The target, a GspH/FimT family pseudopilin: MSIALPSFDQLKQRQRLELVAQTVMANLQQARSEAVSRADAVQLRFSRHPNGSCYILHTGASGQCHCEADGQAACDSTERILKLEWIPSAQNISVRANVANMSFQARQGAVTSTGSIDISSTNGDTIRHVVSIVGRVRSCSPSAEMHGFPRC

The starting design, a 65-residue minibinder: VSKKELIELIREFFKLERRVKKINKQQEKNPRNISRRSLKIQEELLKQKSKILDQIEEVDKRLAQ

In silico complex, binder last:
């Protein structure tokens, strides 16, 4: 195996995986912060499409915004959108939650319909964020040893 | 691609990788609290890292030519 060829590809994929996982973490923390500061619930909705993964952070009730297959937001009102993240499949990273929506509450950022979010590379590496009902998040690797992450 | 061009592209690749490592160190210095300032700093660092990773992808694409 050539050190140059496989090293570059795997290094690039690992860095992109970590970037996307860190971005999801930052957006989870933003969701919690926004719910508290607005004194109103904030929704984080996930969807998967053939050409990419998507999640949208929005105000209002669950289901009032969604991400379309082209990565565009569709909301009852555009002012509800706080952030949309589109992760193209071409980057070899996908984002998948085990719930369609997480609702961050005004009271200290508690979360209803909580679950976990997997950020996966096509090379098999996965980082999982586990979101508790109190809004705390821990990160782990569910199936393979990954430097910097405990096993789930 | 000439031997000289190959060496220069590999050198550029590792230069960009060092910049990613610098950003990672800056992220470690950023408090992990949910303050607005801490979240804004992290968002900016992630945007910078994303741009560098795009540049790395472009260098790798040229190496394949």
């Amino acid at each position: 195996m050539s050190i140059a060829l496989p090293s570059f590809d795997q290094l690039k994929q690992r860095q992109r995986l970590e970037l996307v996982a860190q971005t999801v973490m930052a957006n989870l923390q933003q969701a919690r912060s926004e719910a508290v500061s607005r004194a109103d619930a904030v929704q984080l909705r996930f969807s998967r499409h053939p050409n990419g993964s998507c999640y949208i952070l929005h105000t209002g009730a669950s289901g009032q915004c969604h991400c379309e297959a082209d990565g565009q937001a569709a909301c009852d009102s555009t002012e509800r959108i706080l952030k949309l993240e589109w992760i193209p499949s071409a980057q070899n990273i996908s984002v998948r939650a085990n719930v369609a929506n997480m609702s961050f509450q005004a009271r200290q950022g508690a979360v209803t319909s909580t679950g976990s979010i997997d950020i996966s590379s096509t090379n098999g590496d996965t980082i999982r964020h586990v979101v508790s009902i109190v809004g705390r998040v821990r990160s782990c690797s569910p199936s393979a040893e990954m430097h910097g992450f405990p096993r789930c | 691609v000439s031997k000289k061009e190959l060496i220069e592209l590999i050198r550029e690749f590792f230069k960009l990788e060092r910049r990613v490592k610098k950003i990672n160190k800056q992220q470690e210095k950023n408090p992990r609290n949910i303050s607005r300032r801490s979240l804004k700093i992290q968002e900016e660092l992630l945007k910078q890292k994303s741009k560098i990773l795009d540049q790395i992808e472009e260098v790798d694409k040229r190496l394949a030519q």

The site lies mostly on a helical stretch of the target, where nonpolar F8, L19, M25 and A26 sit among polar Q15, Q22 and Q29 and positively charged K12, R16 and R32. Target strands add K83 and R136. The binder meets this surface with two helices joined by a loop. All structures and outcomes that follow are a model's predictions, plausible but never measured. Each trial changes binder residues in the current lead, which at first is the starting design.

Trial 1 changes the binder by E43V+D54E, and a large impairment of binding is predicted. Both helix 2 positions lose salt bridges, E43 with target K83 and D54 with target R16. Valine cannot pair with lysine, and E54 keeps the charge but finds no steady partner. A new bridge from binder E57 to target R16 apparently cannot compensate.

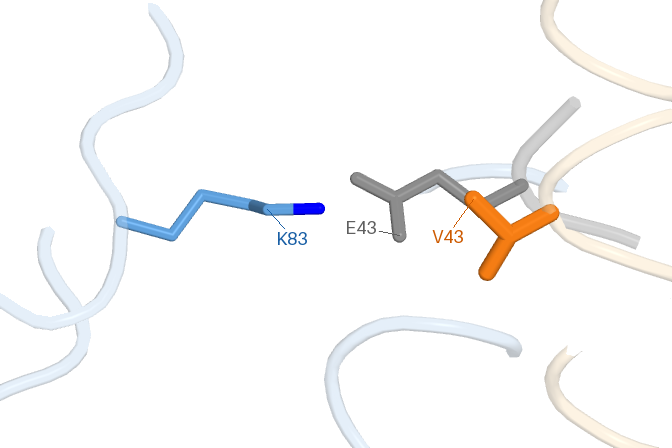
E43V beside target K83, with the old side chain gray, the new one orange and target residues blue. Throughout, dashed lines are the polar contacts of just the one model drawn; some don't hold up in repeat predictions, and the text doesn't count them.

In trial 2, the computed effect of F13M+I34D+D60E on binding is unfavorable. Binder M13 still touches target F8, while loop position 34 trades packing against target Q29 for a salt bridge with target R32. Binder E60 keeps its bridge to target K12 but approaches the like charge of target D9. Lost packing or repulsion could be responsible.

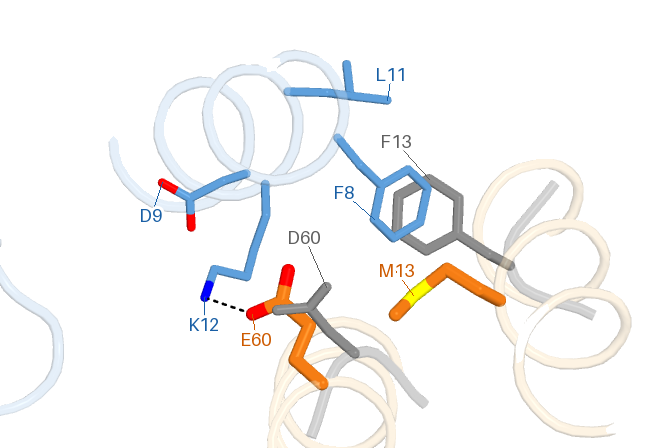
D60E and F13M with target F8, D9, L11 and K12.

In trial 3, I10T+E57Y is predicted to favor complex formation relative to the current lead. On helix 2, Y57 replaces a salt bridge to target K12 with packing against that residue and a hydrogen bond to its backbone. An aromatic ring may suit lysine's long hydrocarbon stem. On helix 1, T10 only grazes target F8. The pose shifts, bringing binder L6 onto target F8 and moving binder F13 and F14 to target Q15. Neither change can be credited alone, and both carry forward.

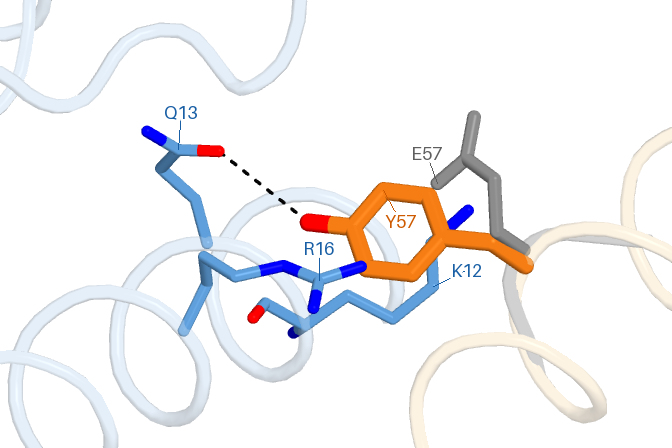
E57Y with target K12, Q13 and R16.

Carrying K3M+N24M+R32D in trial 4, the binder is expected to interact more strongly than the current lead. Its M3 makes no lasting contact. On helix 1, M24 lies against target Q22 and M25, where asparagine hardly reached Q22. In the loop, binder R32 had a hydrogen bond to target Q108, whereas D32 forms salt bridges with the target's own R32 and R136. Added packing and complementary charge may both help. This variant becomes the current lead.

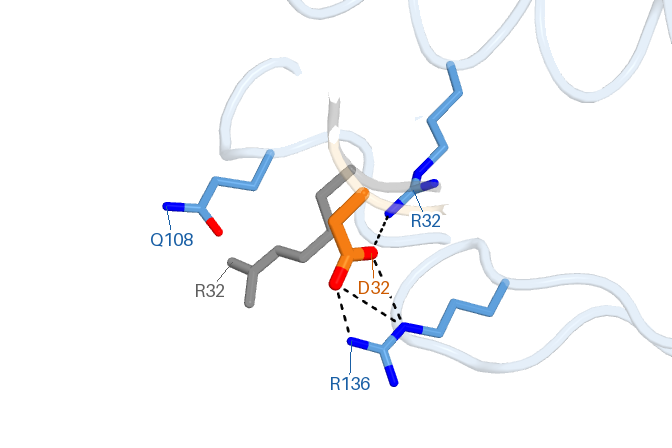
The binder's R32D with target R32, Q108 and R136.

Trial 5 introduces F13H+I34A+Y57F, and modelled binding is severely impaired. The original residues touched target Q15, Q29 and K12, respectively. The variant cannot be placed reliably, so there are no new contacts to explain the loss.

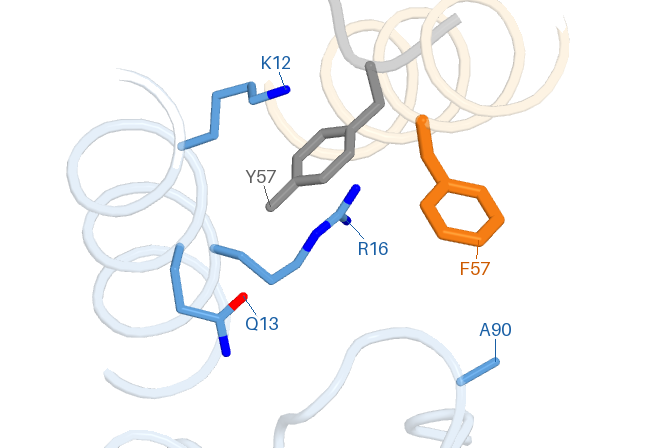
Y57F with target K12, Q13, R16 and A90.

For K49E+Y57I+D60V, trial 6, the predicted effect is strongly unfavorable. Helix 2 gives up the contacts of K49 with target L19 and Q22, along with the hydrogen bond of Y57 and the salt bridge of D60 to target K12. In a shifted pose, binder E49 meets target Q15, and I57 and V60 both reach target F8. The new packing seems a poor substitute.

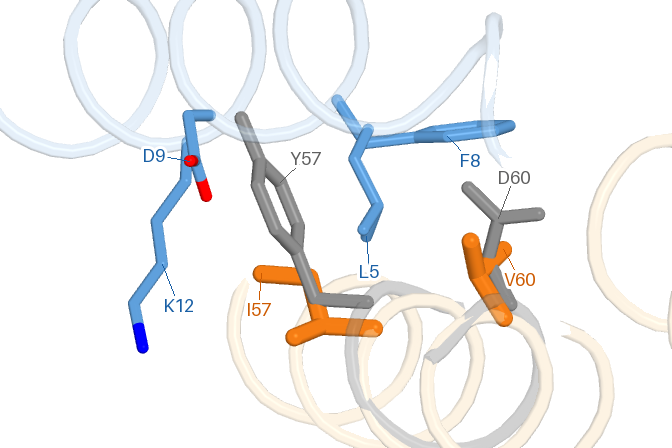
D60V and Y57I with target L5, F8, D9 and K12, the old binder laid onto the new pose.

In trial 7, M24Y+S50Y is predicted to disfavor complex formation. Binder Y24 retains the packing against target Q22 and M25 and adds a hydrogen bond to the Q22 backbone. Binder Y50 packs against target L19 and T23 and hydrogen-bonds to T23, where serine made little contact. These gains do not explain the result, though the rings may be too bulky.

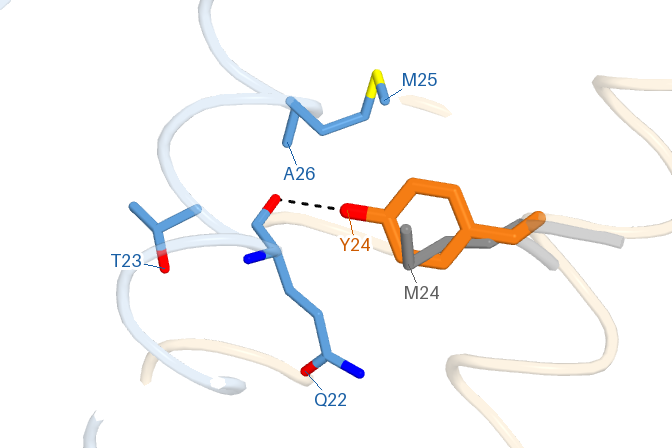
M24Y with target Q22, T23, M25 and A26.

With E17D+Q42N+E43S in trial 8, the modelled interaction roughly matches that of the current lead, which is retained. Binder D17 preserves both the hydrogen bond to target Q22 and the proximity to negatively charged target E18. The shorter N42 only brushes target A26. Binder S43 swaps the salt bridge with target K83 for a hydrogen bond, suggesting that a neutral polar partner can suffice.

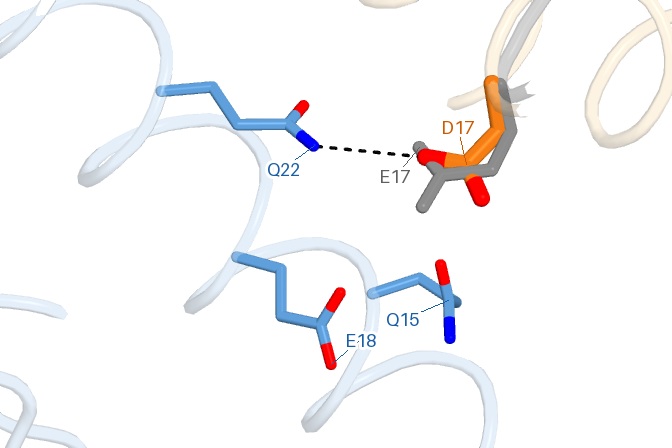
E17D with target Q15, E18 and Q22.

Trial 9 changes helix 2 by E43W+S50V+L53Y, and the prediction is impaired binding. W43 packs around target K83 without a salt bridge, V50 meets target L19, and Y53 spreads across target K12, Q15, R16 and L19. Meanwhile, binder D54 loses its bridge to target R16, and I56 and Y57 lose their packing and hydrogen bond, respectively, with target K12. The larger Y53 may be displacing its neighbors.

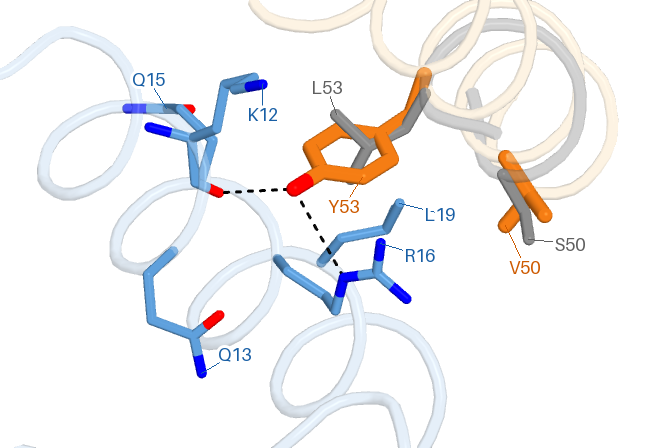
L53Y and S50V with target K12, Q15, R16 and L19.

The computed effect of R36A+Q42L, trial 10, is about null. Binder A36 drops a hydrogen bond to target S37, and L42 rests on target A26 as glutamine did. That bond appears dispensable, but neither change is kept.

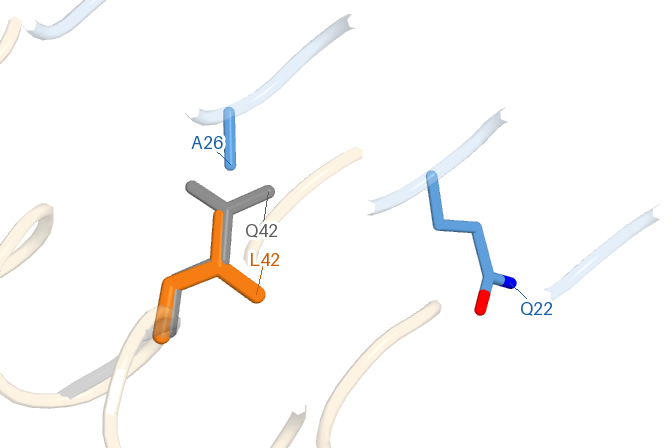
Q42L with target Q22 and A26.

In trial 11, E17Y+P31E is expected to disfavor complex formation greatly. Binder Y17 removes a like-charge pairing and hydrogen-bonds to target E18 and Q22. In the loop, E31 replaces proline's backbone hydrogen bond to target R32 with a salt bridge. These contacts look attractive, but they belong to a different pose and do not account for the loss.

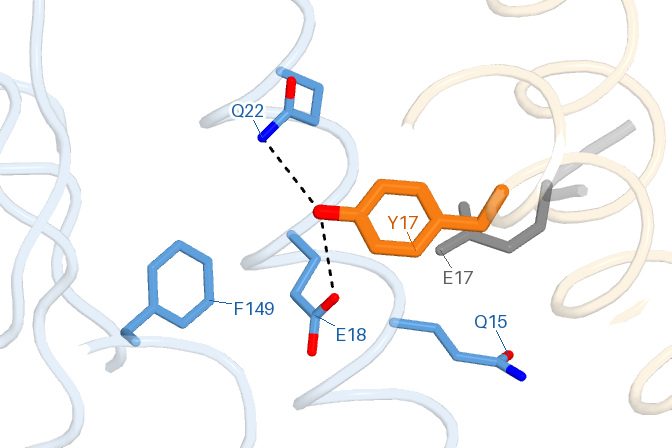
E17Y with target Q15, E18, Q22 and F149.

Carrying R36A+Q42N+A64K in trial 12, the binder has about the same predicted affinity as the current lead, which stays. Contact with target S37 disappears and that with target A26 fades. Near the end of helix 2, K64 bridges to target D9 but sits close to target K12, so attraction and repulsion may cancel.

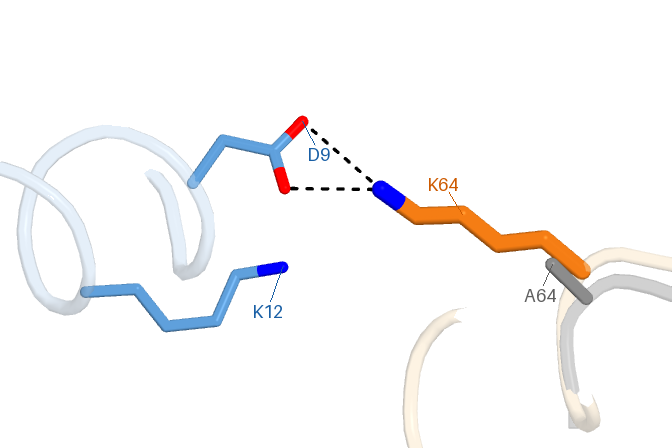
A64K with target D9 and K12.

Trial 13 introduces E17P+L39Q, and a large impairment follows in the model. Binder P17 loses the hydrogen bond to target Q22, and proline, lacking a backbone NH, may distort helix 1. Binder Q39 exchanges packing against target Q29 for hydrogen bonds to its backbone and to target S33. Either change could be costly.

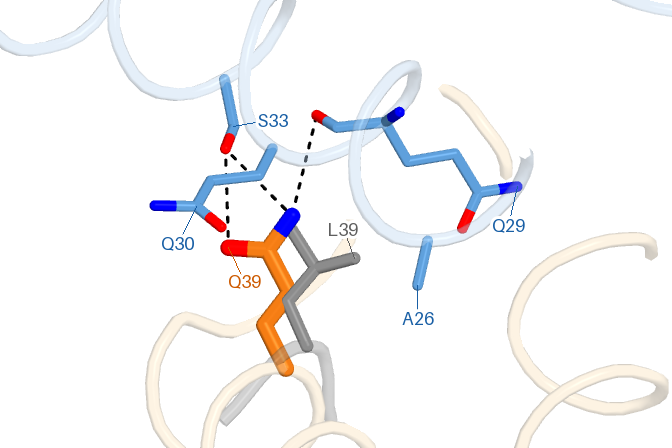
L39Q with target A26, Q29, Q30 and S33.

For L6E+L46I, trial 14, the predicted effect on binding is very unfavorable. Binder E6 still touches target F8, and I46 keeps target Q22 while adding T23, so lost contacts are not the explanation. Possibly a charge is unwelcome against the phenyl ring, or beta-branched isoleucine suits helix 2 less well than leucine.

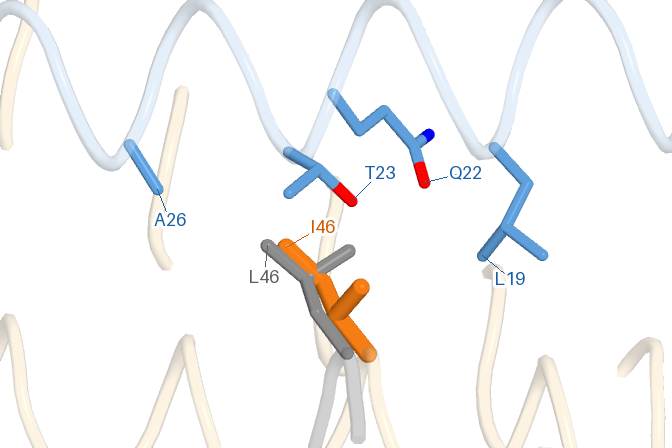
L46I with target L19, Q22, T23 and A26.

In trial 15, D32E+K49I is computed to disfavor complex formation. Despite its unchanged charge, binder E32 only skims target R32 and R136, suggesting that the salt bridges depend on aspartate's shorter reach. Binder I49 stays against target L19 but cannot hydrogen-bond to target Q22.

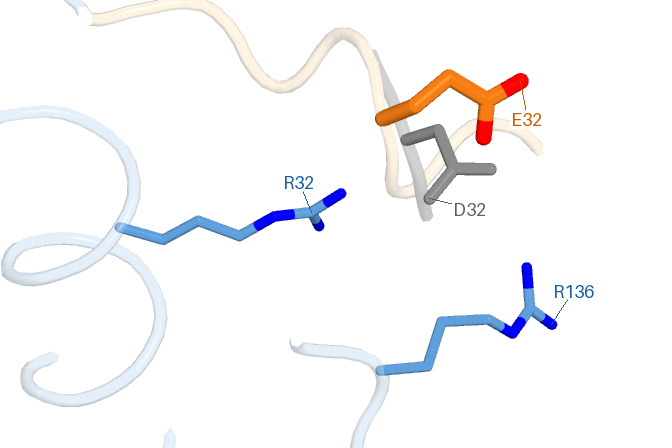
D32E with target R32 and R136.

With K47Q+S50K in trial 16, the expected interaction is about equal to that of the current lead, and neither change is adopted. Binder position 47 has no steady partner before or after. Binder K50 gains packing against target L19, with no evident benefit.

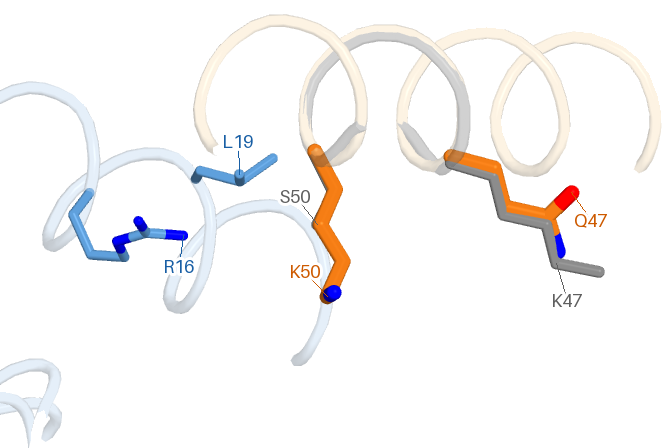
S50K and K47Q with target R16 and L19.

Trial 17 changes the binder by T10D+L39V+L53D, and predicted binding falls sharply. Binder T10 had no steady contact, whereas L39 lay against target Q29 and L53 against target Q15 and R16. Shortening both leucines may remove useful packing, but the model finds no dependable pose against which to check this.

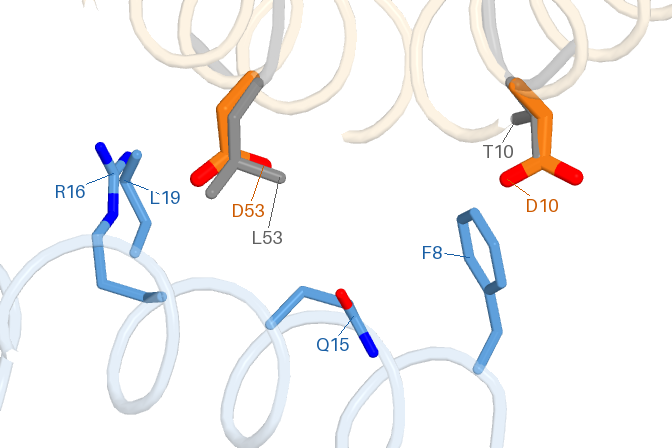
L53D and T10D with target F8, Q15, R16 and L19, the variant laid onto the earlier design's pose.

The modelled effect of D54E+Y57F, trial 18, is essentially null, and the current lead stands. Here binder E54 keeps the bridge to target R16 that it lacked in trial 1. Binder F57 loses the hydrogen bond but packs against target K12 and R16. The ring therefore seems to matter more than the hydroxyl, and Y57F alone is unlikely to explain trial 5.

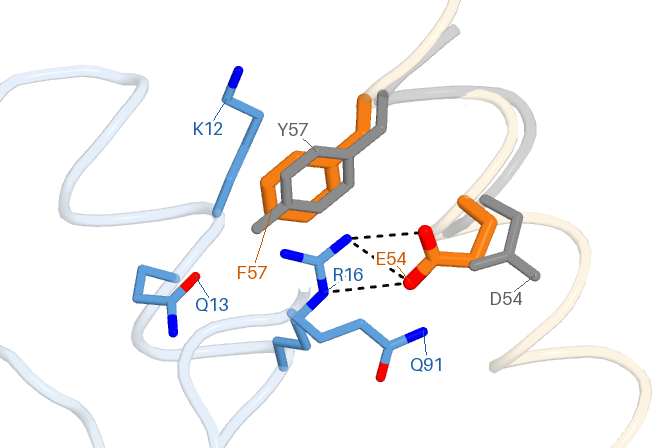
Y57F and D54E with target K12, Q13, R16 and Q91.

In trial 19, L6I+D32W+L39A is predicted to disfavor complex formation. Binder I6 maintains contact with target F8. Binder W32 leans on target R32 but forfeits the salt bridges, and A39 no longer reaches target Q29. Either loss could explain the decline.

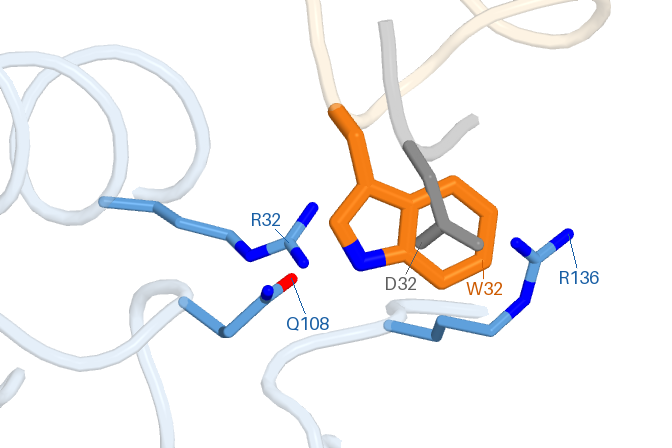
D32W with target R32, Q108 and R136.

The best design overall comes from trial 4 and carries K3M+I10T+N24M+R32D+E57Y. It is predicted to bind better than the starting design, through a confidently modelled interface.

Its sequence is: VSMKELIELTREFFKLERRVKKIMKQQEKNPDNISRRSLKIQEELLKQKSKILDQIYEVDKRLAQ

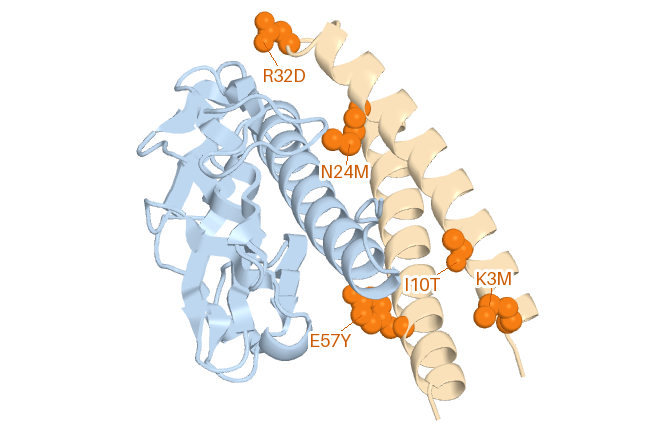
The whole final complex, with the target pale blue, the binder pale orange and side chains that differ from the start as orange spheres.

For this target, the predictions favor a binder that packs along the helical surface and offers acidic partners to its basic residues. The packing comes from an aromatic ring at binder position 57 against target K12, methionine at 24 against target Q22 and M25, and phenylalanines at 13 and 14 against target Q15. Binder L6, I34, L39, L46 and L53 also appear worth keeping. The favored polar partners are aspartate at binder position 32 for target R32 and R136, acids at 54 and 60 for target R16 and K12, glutamate or serine at 43 for target K83, and an acid at 17 and lysine at 49 to hydrogen-bond with target Q22. Binder positions 36, 42, 47 and 64 seem tolerant.

The predictions disfavor designs that shrink the packing residues or make them polar, put proline within helix 1, or add large rings at binder positions 17, 24, 32, 43, 50 or 53, even when contacts are gained. Because every trial combines changes, each of these single-position preferences remains an inference.